Side-chain swaps in a minibinder against a DUF6455 protein

The starting design was a 93-residue helical minibinder, laid across a largely helical face of its target, a DUF6455 domain-containing protein from Rhodobacterales.

Target: MGLMRKLSDSADLVNGMSQRLGIDQAARLARDPEGEARRLMQMVSRCAGCLAQGACGDLQARHDQLATCPVYCENKACFDGLTPRI

Starting binder: SDISEEEAEDIVTVFFANNAKLIDEAVDKEAADSSSKSPAARKKRKKKIYKAFIKVLKDDPEEVKENFKNIGVKNPDAVLKGFEKQLERVEKA

This is the structural model for those sequences.
């Protein structure tokens, strides 16, 4: 319980969601370190304020891949901008 | 409630620990040939990524507050010092 656990849980959820959506974070960070650094910090902060982290964690545990970010995710707008439109 | 300067440094340490695999993968994706995979070249690329985080935080102090508000950090100077200390550790490694 505390700030470090909240930070760790939030980072895991953001990175786990990115992986499942097929977003290559490592390539983005390599190509645009400042832009991706800003985005990563913003996404972790939004996730830390999310009331649905439990639901997100359960969803990620059930799926190795996801076609879309769930509607309850505080980062949905950001993730949608990083994935191809259908 | 306010956090100590030491707690802010620990938060930054945890932040980079949680992203260590991502940073290492990014360092390796910049490699163009076998000579660019040396320990010195990897260290230089890793420093570049750490400096990018520091630059983002230095460019806008209000962004620092926003980026860490939901984690409960209120002191942007302590957070920035934490990031600078992490860069020093990378430089000394």
């Amino acid at each position: 319980m505390g700030l470090m656990r909240k930070l760790s849980d939030s980072a895991d959820l953001v990175n786990g969601m990115s992986q499942r959506l097929g977003i290559d974070q490592a390539a983005r960070l390599a190509r645009d370190p400042e832009g991706e650094a800003r985005r990563l910090m913003q996404m972790v902060s939004r996730c830390a304020g999310c009331l649905a982290q439990g639901a997100c964690g359960d969803l990620q545990a059930r799926h190795d891949q996801l076609a879309t970010c769930p509607v309850y995710c505080e980062n949905k707008a950001c993730f949608d901008g990083l994935t191809p439109r259908i | 409630s306010d956090i100590s300067e030491e707690e802010a440094e620990d938060i930054v340490t945890v932040f980079f620990a949680n992203n260590a695999k991502l940073i290492d993968e990014a360092v390796d994706k910049e490699a163009a040939d076998s000579s660019s995979k040396s320990p010195a070249a990897r260290k230089k690329r890793k420093k570049k990524i750490y400096k990018a985080f520091i630059k983002v935080l230095k460019d806008d102090p209000e962004e620092v507050k926003e980026n860490f508000k939901n984690i409960g950090v209120k002191n942007p100077d302590a957070v920035l010092k934490g990031f600078e200390k992490q860069l020093e550790r990378v430089e000394k490694a």

The binder's first helix ran from target L3, M4 and L7 to target A26, L29 and A30. Its second helix covered the stretch from target P33 to M41, and its third reached target R38, S45 and A48. Much of the contact was nonpolar, with salt bridges from binder K29 to target D24 and from binder E63 to target R38. All structures here were computed, and each effect on binding is a judgment drawn from a modelled interface, not a measurement. Every swap was made in the binder, and each variant was built on and compared with the best design so far.

With N19->I, predicted binding was unchanged. Binder N19 had hydrogen-bonded to target N15, whereas isoleucine lay against target L40, and some contacts shifted elsewhere. Trading a polar contact for a nonpolar one appeared to be an even exchange, and the swap was not kept.

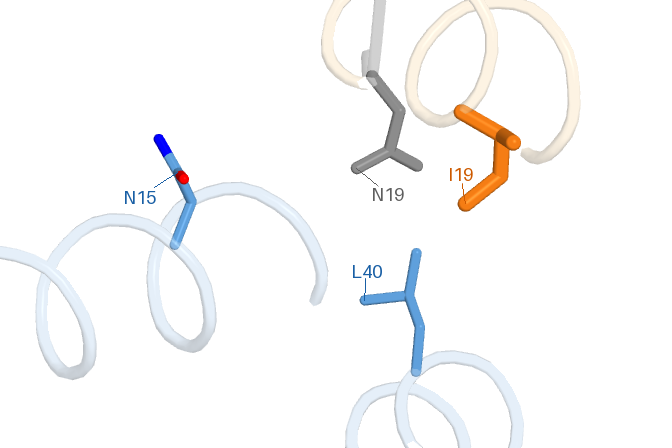
N19->I beside target N15 and L40, with the old side chain gray, the new one orange and target residues blue. Here and below, any dashes link polar atoms that lie close in one sampled model; the text counts only contacts that most of the models share.

E30->M was predicted to strengthen binding. The glutamate had only grazed target A30, while methionine settled against it. An alanine methyl group offers a charge nothing to pair with, so a flexible nonpolar side chain probably suited the spot better. This variant became the best design so far.

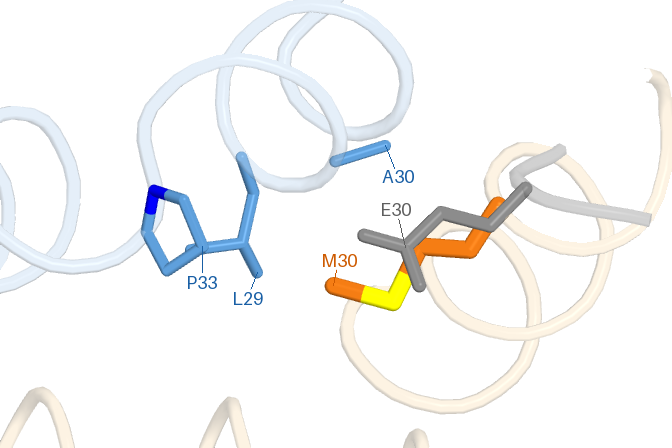
E30->M with target L29, A30 and P33.

I11->T made no appreciable difference to predicted binding. Isoleucine had rested on target L3 and M4, and the smaller threonine only brushed these and target L7. Binder I3 picked up a contact with target L3, which may have compensated. I11 stayed.

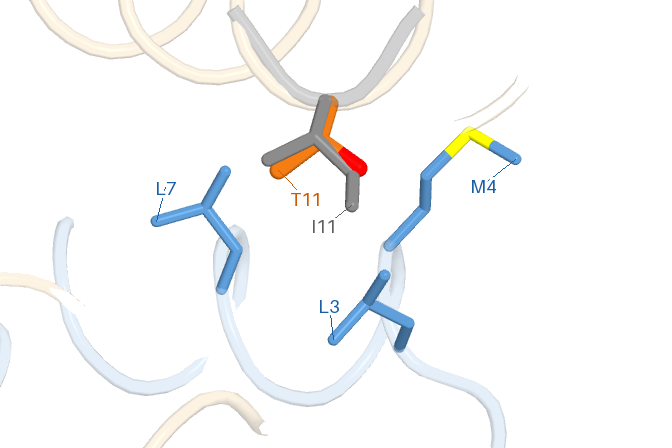
I11->T near target L3, M4 and L7.

F83->H was predicted to impair binding severely and was discarded. The phenylalanine, on the binder's fourth helix, had made only glancing contact with target M41, and histidine made no lasting contact at all. So small a loss does not explain the result; the nonpolar ring may have supported the binder's own fold.

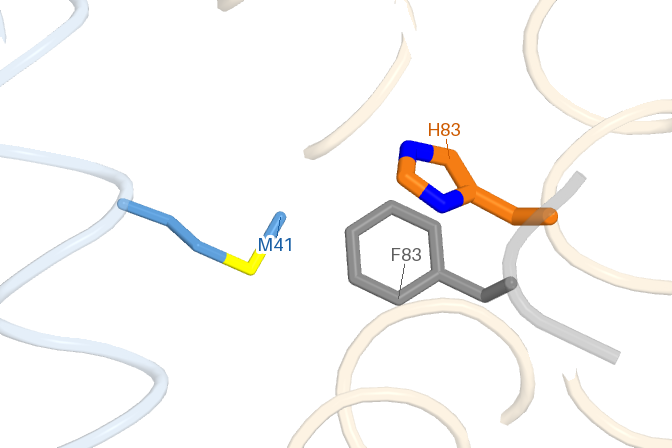
F83->H and target M41.

For I3->L/F15->Q, predicted binding was reduced, and neither swap was kept. Binder position 3, in a loop, lost its faint touch on target L3. Binder F15 had lain against target L7 and M41, while glutamine merely skimmed target L7 and V44. A polar amide seems a poor match for that greasy patch, although the two swaps were not separated here.

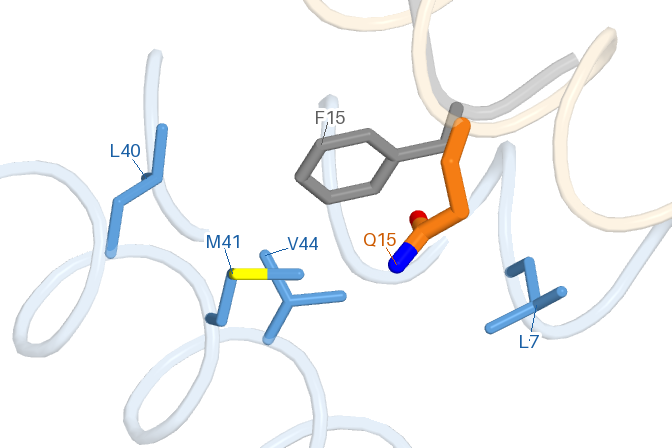
F15->Q among target L7, L40, M41 and V44.

F15->L was predicted to weaken binding. Leucine held on to target L7 but did not reach target M41. Being nonpolar was apparently not enough here, and the size or flat shape of the ring probably mattered too. F15 was retained.

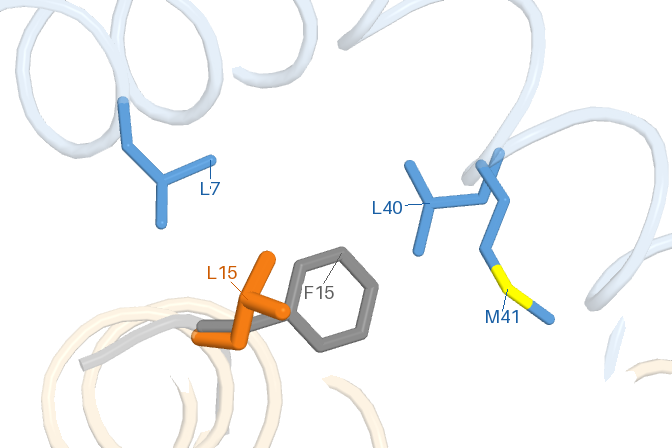
F15->L with target L7, L40 and M41.

F53->I reduced predicted binding and was set aside. From the second helix, the phenylalanine had spanned target A37, L40 and M41. Isoleucine scarcely met A37, and binder V56 also lost touch with target M41. The shorter, branched side chain likely left this nonpolar surface poorly covered.

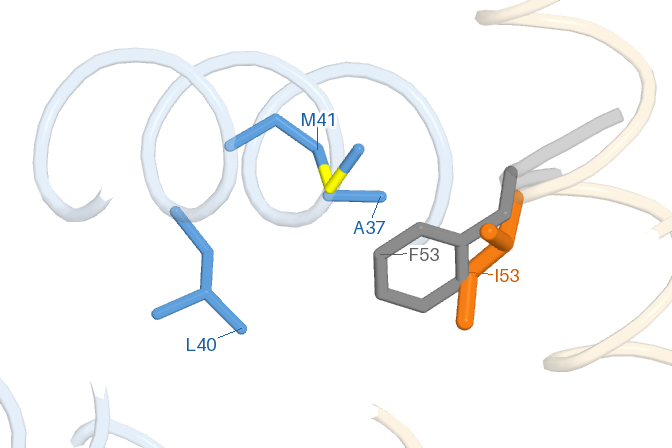
F53->I facing target A37, L40 and M41.

With F15->K, predicted binding was reduced. Lysine found no stable partner in place of target L7 and M41. Binder V64 and F68 gained contacts, but binder I11 lost target L3 and binder N19 lost its hydrogen bond. Like glutamine and leucine, lysine presumably could not replace the broad nonpolar ring, so F15 stayed.

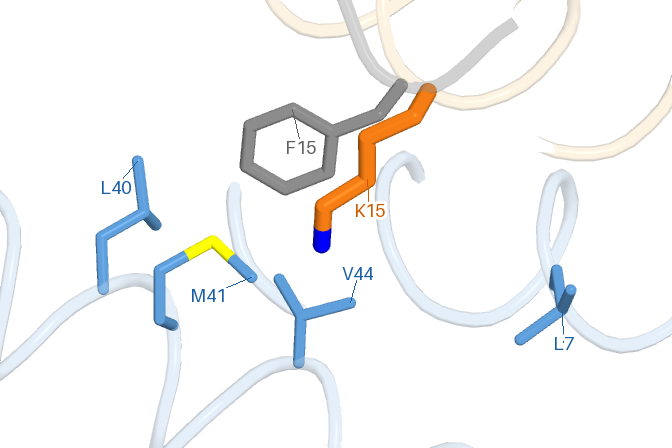
F15->K near target L7, L40, M41 and V44.

A26->L/I49->S was predicted to weaken binding drastically and was dropped. Binder A26 had fitted against target A26, L29 and A30, and binder I49 had also leaned on target L29. The variant could not be placed reliably on the target, so its contacts are unknown. Leucine may have crowded a close fit, serine may have removed needed nonpolar bulk, or both.

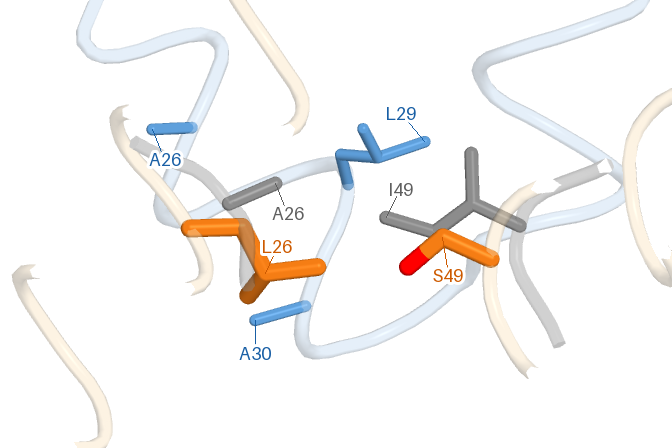
A26->L/I49->S with target A26, L29 and A30.

E66->D left predicted binding unchanged. Both residues hydrogen-bonded to target S45 through the binder's backbone, which probably explains why shortening the side chain mattered little. Binder F68 lost its contact with target M41 at no evident cost. E66 remained.

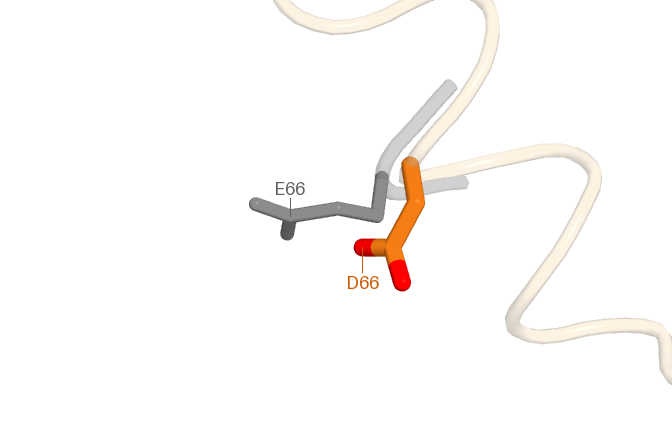
E66->D, with no target residue close enough to be drawn.

N18->K/F68->W was predicted to improve binding. Lysine preserved the asparagine's hydrogen bond to target S8 and its contacts with target S8 and A11, and added a salt bridge to target D12. Tryptophan only grazed target M41 and S45, where phenylalanine had rested on M41. The new charge pair is a plausible cause, but neither swap was tested alone. Both entered the best design so far.

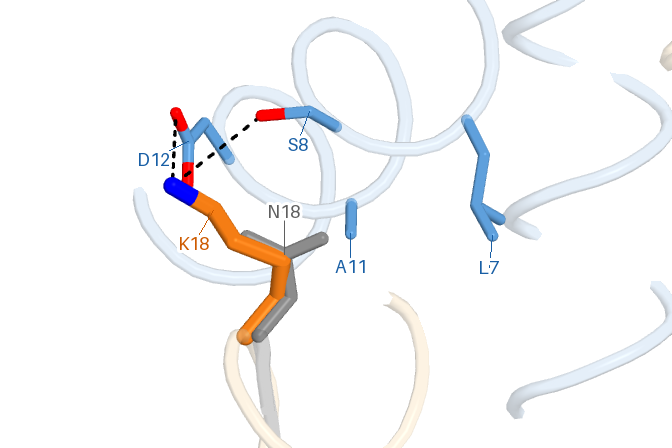
N18->K beside target L7, S8, A11 and D12.

After K29->N, predicted binding was about the same. Lysine had formed a salt bridge with target D24 and lain across target A26 and A27. Asparagine kept only A27, and binder I49 lost target L29. Salt bridges at the rim of an interface compete with water, which may be why this one seemed dispensable. The swap was not carried forward.

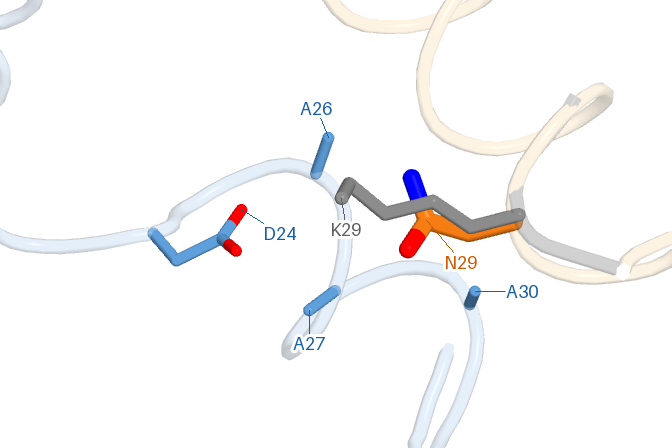
K29->N with target D24, A26, A27 and A30.

I49->K/F53->I sharply reduced predicted binding and was rejected. Lysine gave up target L29 and hardly reached target P33, while isoleucine at 53 held target A37 but not L40 or M41. Binder V56 again lost target M41, though binder W68 gained it. F53->I alone had done less predicted harm in an earlier background, suggesting that replacing nonpolar I49 added to the cost.

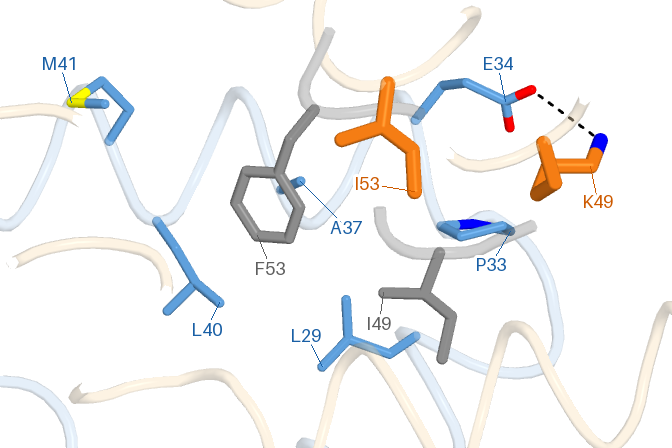
I49->K/F53->I with target L29, P33, E34, A37, L40 and M41.

K18->S/V56->I had no clear effect on predicted binding. Serine lost the lysine's hydrogen bond to target S8 and its salt bridge to target D12. At binder position 56, isoleucine kept target R38 and M41 and exchanged target E34 for A37. Either the swaps offset each other or the salt bridge contributed less than it had seemed to. Neither was adopted.

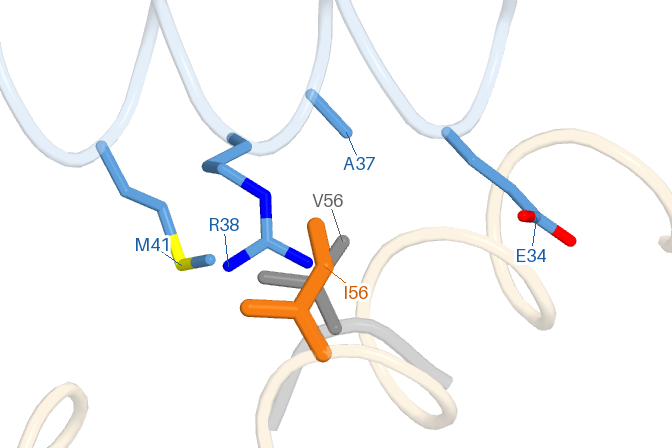
V56->I against target E34, A37, R38 and M41.

A52->R was predicted to impair binding greatly. Arginine kept the alanine's contacts with target P33 and E34 and even formed a salt bridge with E34. However, binder F53 lost target M41 and gained target L29, and contacts along the third helix were rearranged. The bulky side chain may have displaced neighboring packing that was worth more than a charge pair. A52 stayed.

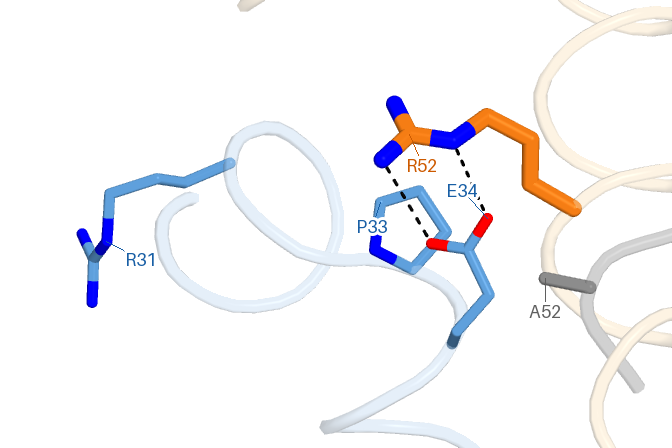
A52->R near target R31, P33 and E34.

With E63->Y, predicted binding held steady. Glutamate had made a salt bridge with target R38 and a hydrogen bond to target Q42. Tyrosine instead hydrogen-bonded to the backbone of R38 and lay against target R38, M41 and Q42, while binder N67 gained hydrogen bonds to the target's backbone. The two arrangements appeared comparable, and E63 was kept.

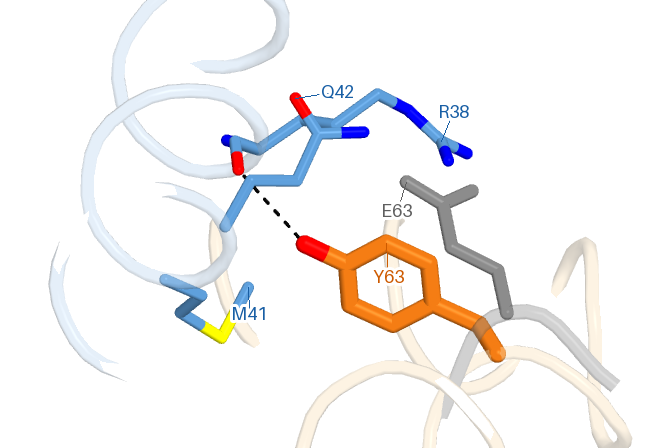
E63->Y with target R38, M41 and Q42.

I11->L improved predicted binding. Leucine kept target L3 and M4 and also packed against target L7. Some contacts lapsed, including binder V14 with target M4 and binder F15 with target M41. Leucine branches farther from the backbone than isoleucine or threonine and favors helices, so it may have fitted this nonpolar patch better than either. The variant became the best design so far.

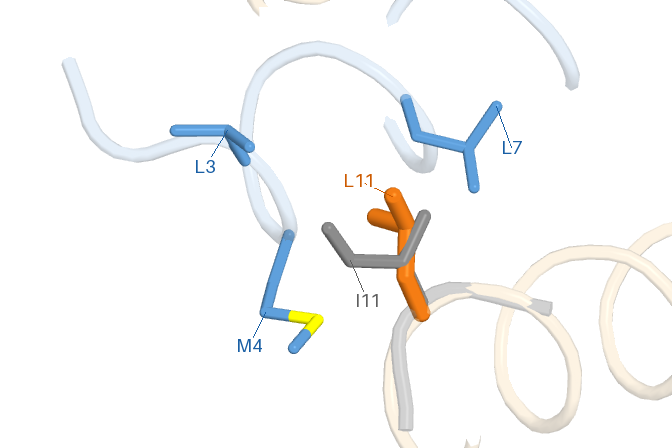
I11->L beside target L3, M4 and L7.

L22->I left predicted binding essentially where it was. Both side chains met target Q25 and A26, but isoleucine touched target N15 in place of L29, and binder K18 gained contacts nearby. The site seemed to accept either shape, and L22 remained.

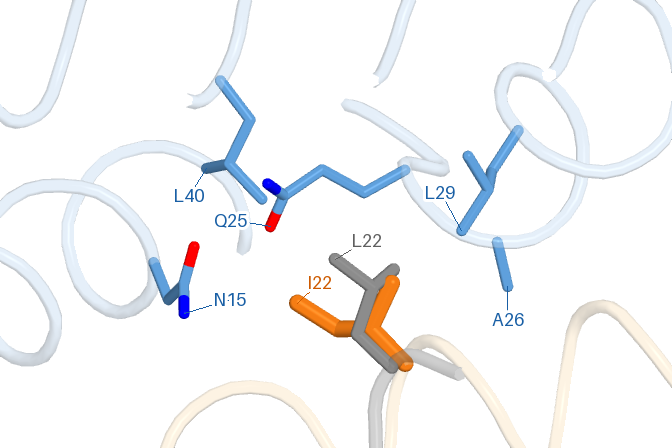
L22->I among target N15, Q25, A26, L29 and L40.

The best design overall carried I11->L/N18->K/E30->M/F68->W. Its predicted binding was greatly improved over the start, and its interface was modelled with confidence.

Final binder: SDISEEEAEDLVTVFFAKNAKLIDEAVDKMAADSSSKSPAARKKRKKKIYKAFIKVLKDDPEEVKENWKNIGVKNPDAVLKGFEKQLERVEKA

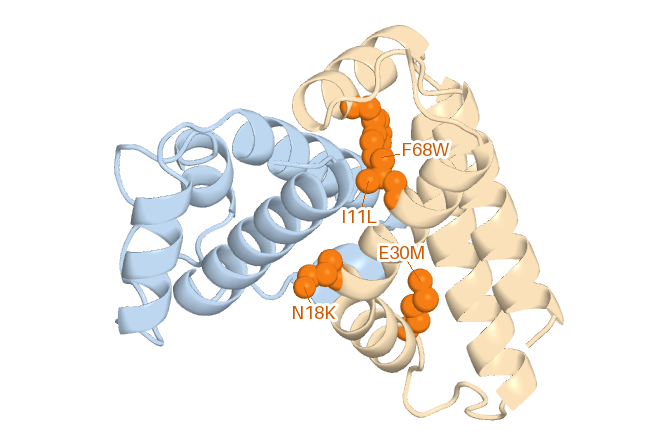
The whole final complex, with the target pale blue, the binder pale orange and the side chains that differ from the start as orange spheres.

The predictions favor a binder that covers this target's nonpolar patches with side chains of the right size. They favor leucine at binder position 11 against target L3, M4 and L7, phenylalanine at 15 against target L7, phenylalanine at 53 over target A37, L40 and M41, and methionine at 30 against target A30. Binder F83, beside target M41, is also worth preserving, as is small A52 against target P33 and E34. Small A26 and nonpolar I49 around target L29 look advisable, although each was changed only alongside another swap.

Lysine at binder position 18, facing target D12, and tryptophan at 68 are supported only as a pair. Binder positions 19, 22, 29, 63 and 66 tolerated the alternatives tried. The predictions argue against smaller or polar replacements for binder F15, F53 and F83, against a charge at 49, and against a bulky residue at 52, even one that makes a salt bridge.